# A nanobody against a BrnT family toxin

The target was a bacterial toxin of the BrnT family.

Target sequence: MLIERLIWDTWNRDHIAQHDVTPEEVEQVISNEYVFFPSYKGRVVVIGLTDTGRALHITLATHGVETYYVVTARVADRKERAYYQKYKDEQQEVSV

Starting nanobody: QVQLVESGGGLVQAGGSLRLSCAASGSISKPILMGWYRQAPGKQREVVATSSRGGRTNYADSVKGRFTISRDNDKNTVDLQMNNLKPEDTADYYCRAYAEDSSGQYRSYWGQGTQVTVSS

Predicted complex (target, then binder):
Amino acid sequence: MLIERLIWDTWNRDHIAQHDVTPEEVEQVISNEYVFFPSYKGRVVVIGLTDTGRALHITLATHGVETYYVVTARVADRKERAYYQKYKDEQQEVSV
Amino acid sequence: QVQLVESGGGLVQAGGSLRLSCAASGSISKPILMGWYRQAPGKQREVVATSSRGGRTNYADSVKGRFTISRDNDKNTVDLQMNNLKPEDTADYYCRAYAEDSSGQYRSYWGQGTQVTVSS
């Protein structure tokens, strides 16, 4: 999955701030290695790490070709972090 | 207005080395990501190497161990040291900077490209 652009507005910036997440942290996750999967109502979930190693769970809505609106973002829970780690292990297994 | 200027491309024999350089001109916030991408004729553009503002690097499998990305956050420059070049490395190489603009939106800025040709 390729994400070329995230759409930000005042609403979603304020919304994720309630979860102590900044737009920069979301952009860091998207700019690094992440896992993704489809979610309810055609949304996409992304799980990945910020530059400081903070694991985020990000919900995106399609907004055009390779363009997504940030619906919400929060710290990933233990199960979600485990899913991210499984993906990384599978990538290393393929590379070996 | 932001411009990315690549340099260092050229013709080199297989096994040789080249160093690509990219400098951002104009007013640009510290990019979250800077990197090098390449496109060979008839193929899609692919990532070669990236460097985050925090120093995290990522490489395409085909270049690991041969290419080294380095970044200067103060100068907004990114270099790619390419060693042990192979004919399959022949492509147009593009610099990318991903940064927040004055409106609070994040944008990709692309260079015009520099050709690398590796002869056997």

Residues are numbered sequentially along each chain, not by an antibody scheme. All structures and outcomes here were computed, and no binding was measured experimentally.

The starting design sat against a target helix. I32 and L33 of CDR1, with Y98 and Y106 of CDR3, covered the face bearing target E24, E27 and S31. In CDR2, R53 formed a salt bridge with target E24, and the G54 backbone hydrogen-bonded to target D51. CDR3 also reached target W8 and R13. Each mutant was made from, and compared with, the best design so far, called the template.

## 1. Q105I

Q105I, in CDR3, scored below the template. The glutamine had hydrogen-bonded to the backbone of target W8, which an isoleucine side chain cannot do. The mutant could not be placed reliably, so the missing bond is only a plausible cause.

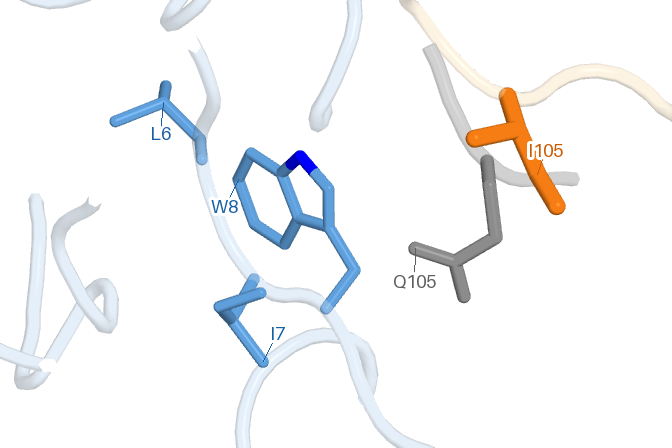
Q105I near target L6, I7 and W8, with the old side chain gray, the new one orange and target residues blue. Only one of the repeated predictions is pictured each time, with dashes for its possible hydrogen bonds; the discussion ignores those that don't recur across predictions.

## 2. L33I and Y98F

Together, L33I in CDR1 and Y98F in CDR3 were predicted to be severely damaging, and the binding mode became uncertain. L33 had rested on target S31, while Y98 had both lain against and hydrogen-bonded to target E27. Isoleucine branches closer to the backbone and phenylalanine lacks the hydroxyl, so either could have been responsible.

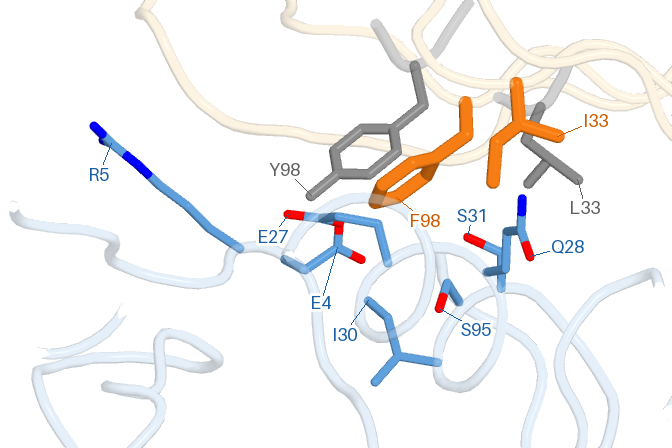
L33I and Y98F with target E27, I30 and S31.

## 3. S52Y

The CDR2 change S52Y was predicted to be deleterious. The serine had only grazed target N32 and D51. No dependable model of the complex emerged, but a large aromatic ring may have been too much for that space.

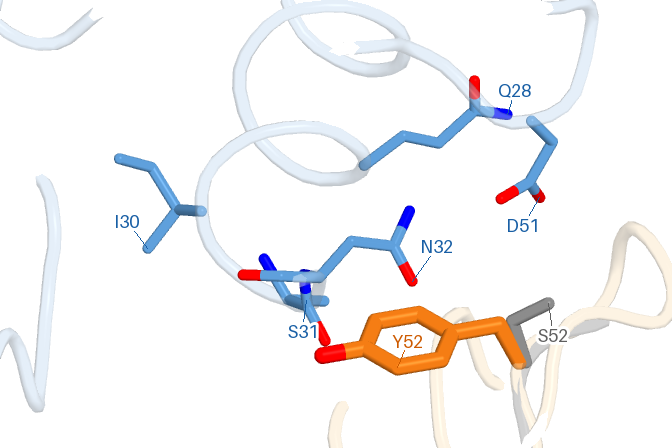
S52Y, laid onto the template's pose, near target N32 and D51.

## 4. Y98H and Y106K

A mutant combining Y98H and Y106K scored far below the template. Both CDR3 tyrosines had lain against target E27, with Y98 also hydrogen-bonding to it. Lysine might seem a natural partner for glutamate, but this pair gave up both tyrosine rings and yielded no convincing pose.

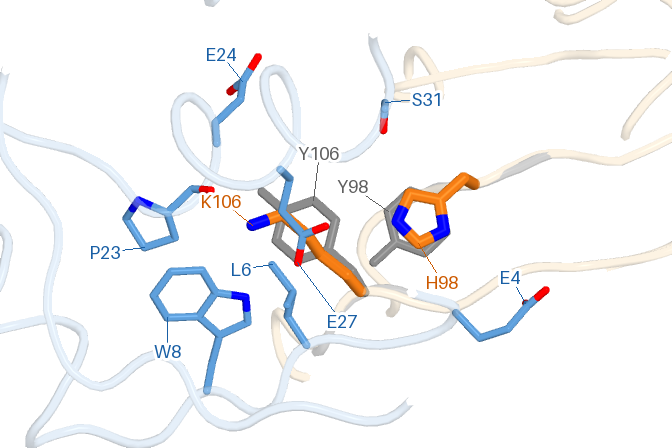
Y98H and Y106K, laid onto the template's pose, near target E24 and E27.

## 5. G104T

G104T, in CDR3, was predicted to be damaging. The glycine backbone had hydrogen-bonded to target R13, and the mutant's placement was uncertain. Threonine's branched β-carbon may have disfavored the loop conformation behind that bond.

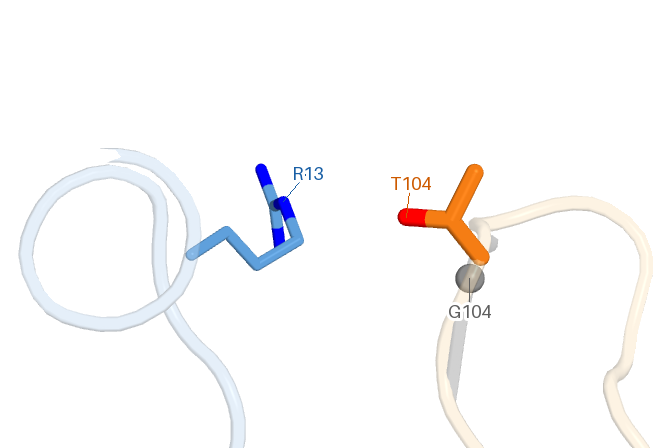
G104T beside target R13.

## 6. G104Q

G104Q was predicted to be neutral, and the template stayed. The backbone bond to target R13 survived, with nothing added by the glutamine. The position evidently had room for a side chain, which suggests that threonine's trouble was its shape.

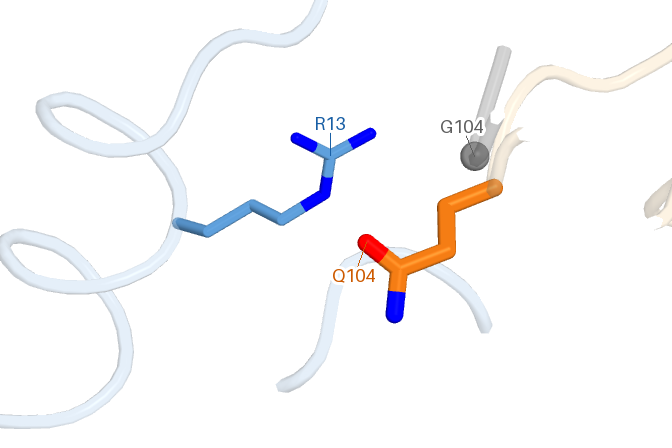
G104Q beside target R13.

## 7. I32L and G54S

With I32L in CDR1 and G54S in CDR2, the mutant scored far above the template and replaced it. The nanobody shifted, and its residue 32 moved from target E24 and E27 to E27 and S31. Where G54 had offered a backbone bond to target D51, S54 lay against D51 and hydrogen-bonded to target N32.

Elsewhere, S52 gained a hydrogen bond to target N32, R53 a salt bridge to target D51, and R96 a bond to the backbone of target I3, while Q105 let go of target W8. The new polar contacts may explain the gain, but neither change can be credited alone.

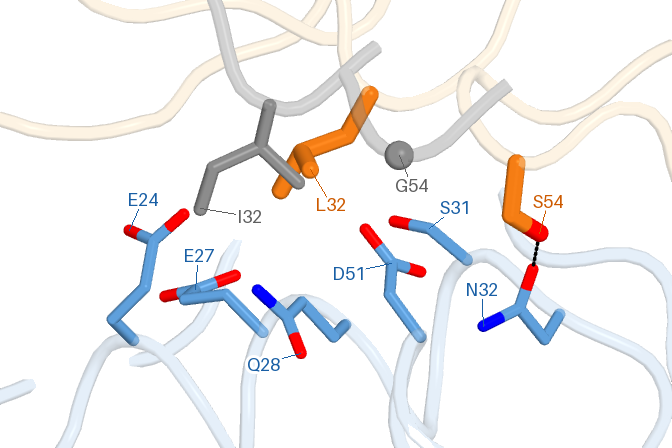
I32L and G54S with target E27, S31, N32 and D51.

## 8. S52N

S52N was predicted to be tolerated, scoring about level with the template, and was not kept. Asparagine preserved the serine's hydrogen bond to target N32. Nanobody S54 lost its own bond to that residue while L33 picked up target V96, apparently an even exchange.

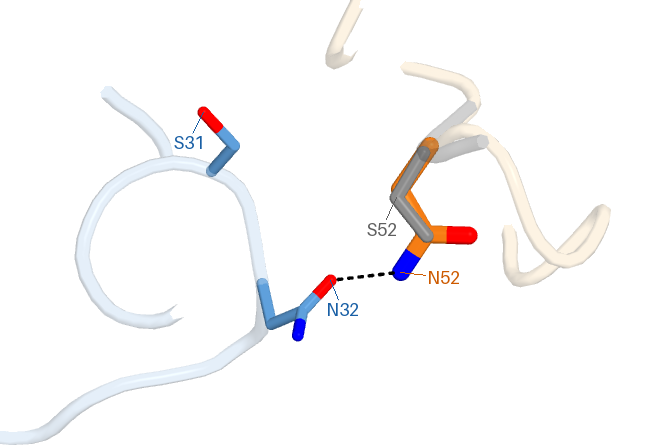
S52N beside target S31 and N32.

## 9. L32G

Making L32G dropped the design far below the template. The leucine had covered target E27 and S31, and without it no pose was trustworthy. Glycine removes that packing surface and loosens the backbone, and both effects could have unseated CDR1.

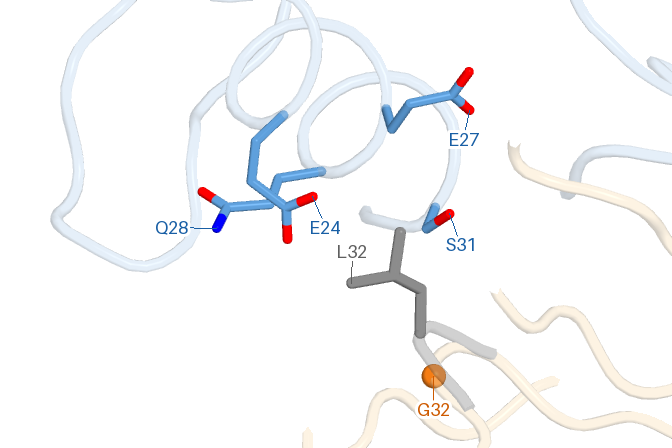
L32G, laid onto the template's pose, near target E27 and S31.

## 10. Y98H

On its own, Y98H was predicted to be strongly deleterious. Histidine kept the hydrogen bond to target E27 but lost the tyrosine's packing against E27 and I30. Bonds from nanobody Y106 to target E24 and from S108 to target E4 also disappeared. A hydrogen bond alone seemed insufficient here, and the larger ring may have steadied the rest of CDR3.

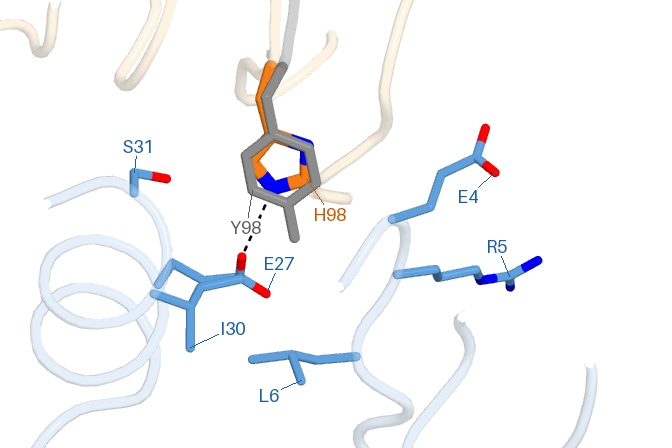
Y98H with target E4, E27 and I30.

## 11. S52P

S52P was predicted to be beneficial and became part of the template. Proline replaced the hydrogen bond to target N32 with packing against it. S54 also lost its bond to N32, L33 eased away from target S31, and nanobody D61 and E100 came close to the like-charged target E93 and E24, respectively. These contacts do not explain the gain. Perhaps the compact, rigid ring held CDR2 in a useful shape.

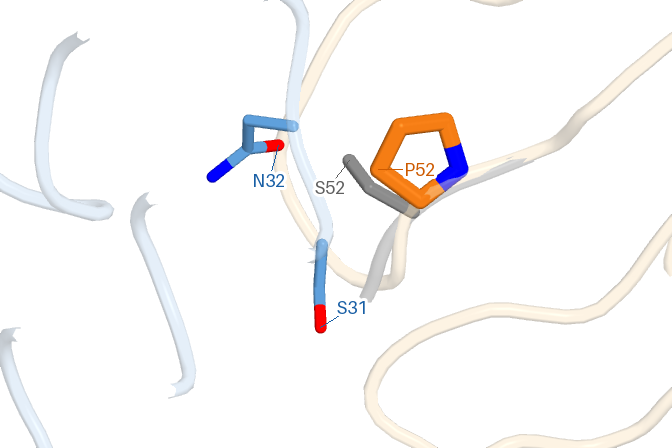
S52P beside target S31 and N32.

## 12. L33I

L33I alone scored far below the template. Both leucine and isoleucine made only glancing contact with target S31, though nanobody S54 stopped packing against target D51. That is little to account for so large a fall, and β-branching may have disturbed the nanobody's own loop packing. The result also means that the earlier double mutant cannot be blamed on Y98F.

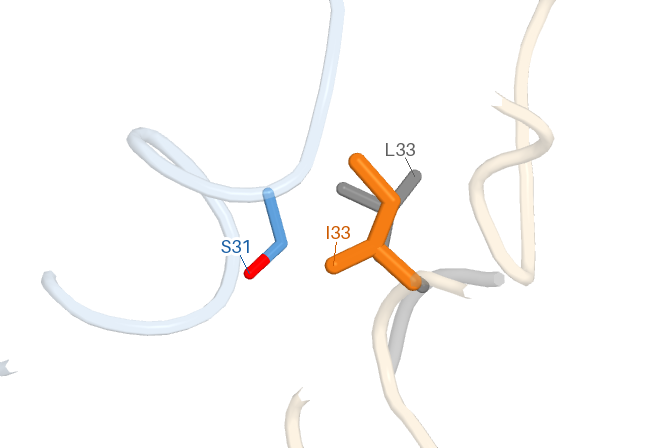
L33I beside target S31.

## 13. G55R

The CDR2 change G55R was predicted to be neutral and was not carried forward. Glycine had scarcely reached target N32, whereas arginine lay against N32 and L49, and nanobody D61 moved clear of target E93. The arginine also approached the positive target K88, which may have cancelled those gains.

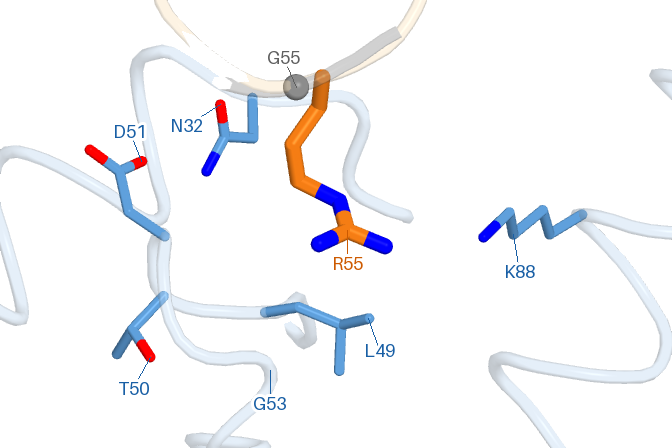
G55R with target N32, L49 and K88.

## 14. L32I and S54A

Pairing L32I with S54A was predicted to be deleterious. Isoleucine touched the same target residues as leucine: E27, Q28 and S31. Alanine stayed against target D51 but could not make the hydrogen bond that S54 formed with it in this template. Nanobody R96 and S108 also lost contacts with target L2 and E4. The missing hydroxyl is a tempting explanation, but the changes were not separated.

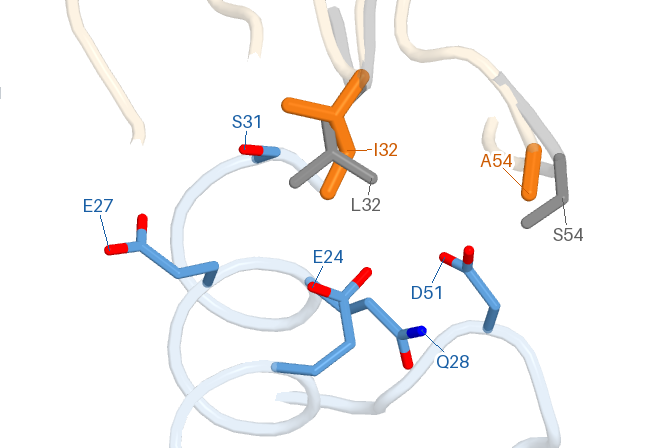
L32I and S54A with target E27, Q28, S31 and D51.

## 15. R56K and Y98R

R56K in CDR2, combined with Y98R, scored far below the template. Lysine lost the R56 salt bridge to target E33 and found no lasting partner. R98 looked well supplied, forming a salt bridge with target E27, packing against I30 and hydrogen-bonding to S31. However, the tyrosine's packing on E27 was gone, as were contacts from R96 and S108 to target L2 and E4. Either change could have caused the fall.

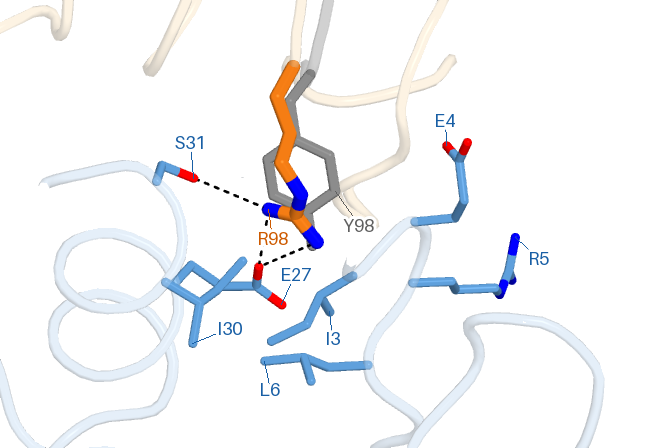
Y98R with target E27, I30 and S31.

## 16. Y98E

Y98E was predicted to be severely damaging, leaving no reliable pose. It removed the ring that had lain against target E27 and I30 and put a carboxylate in place of E27's hydrogen-bond partner. Charge repulsion probably compounded the lost packing.

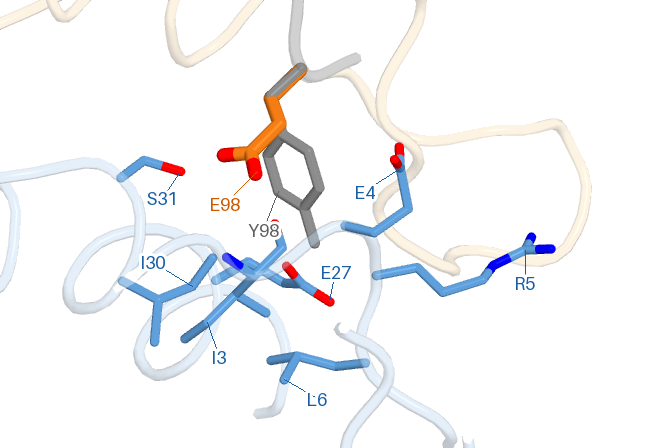
Y98E, laid onto the template's pose, near target E27 and I30.

## 17. R53N

R53N, in CDR2, was predicted to be advantageous and was kept. The arginine had formed salt bridges with target E24 and D51, whereas asparagine only brushed D51. The nanobody shifted again: L33 took over from L32 against target S31, and framework Y37 left target L2 to pack against and hydrogen-bond to target E93. D61 also moved away from E93. The salt bridges may have been holding the nanobody in a less favorable orientation.

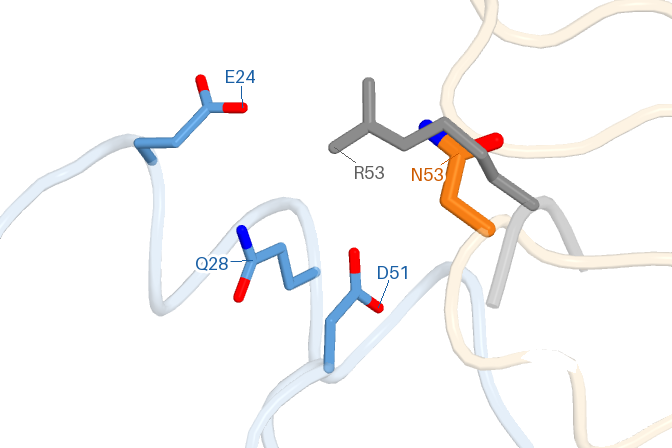
R53N with target E24, Q28 and D51.

## What the predictions favor

The best design carried I32L, S52P, R53N and G54S. It scored far above the start, and its interface was modelled with confidence.

Final nanobody: QVQLVESGGGLVQAGGSLRLSCAASGSISKPLLMGWYRQAPGKQREVVATSPNSGRTNYADSVKGRFTISRDNDKNTVDLQMNNLKPEDTADYYCRAYAEDSSGQYRSYWGQGTQVTVSS

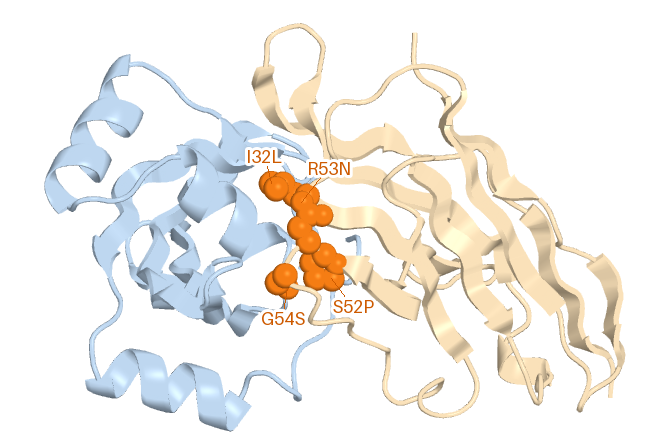
The whole final complex, with the target pale blue, the nanobody pale orange and side chains that differ from the start as orange spheres.

On the target helix, the predictions favor broad side chains that pack well. Nanobody Y98 both covered target E27 and I30 and hydrogen-bonded to E27, and every mutant replacing it scored far lower, although only histidine and glutamate were tested alone. Y106 lay alongside, against target E24 and E27. Leucine is favored at nanobody positions 32 and 33, facing target E27, Q28 and S31.

Around target N32 and D51, the predictions favor compact CDR2 residues: proline at 52, asparagine at 53 and probably serine at 54, which was never varied alone. R56 contacted target N32, L49 and T50 in the final model.

The target's termini supplied the rest of the modelled interface. Nanobody R96, S108 and W110 met target L2 to E4, while framework Y37, Q44, R45 and V47 met target Q92 to S95, partly through backbone hydrogen bonds. R96 also formed a salt bridge with target E93. None of these nanobody positions was varied, so their importance is untested.

In the nanobody, the predictions argue against glycine at 32, isoleucine at 33, a bulky ring at 52, and a smaller ring or an acid at 98. Threonine at 104 and isoleucine at 105 were also unfavorable in the starting pose. Although this target surface is acidic, positive charge was no dependable route to better predicted binding: adding an arginine at 55 gained nothing, and removing one at 53 helped.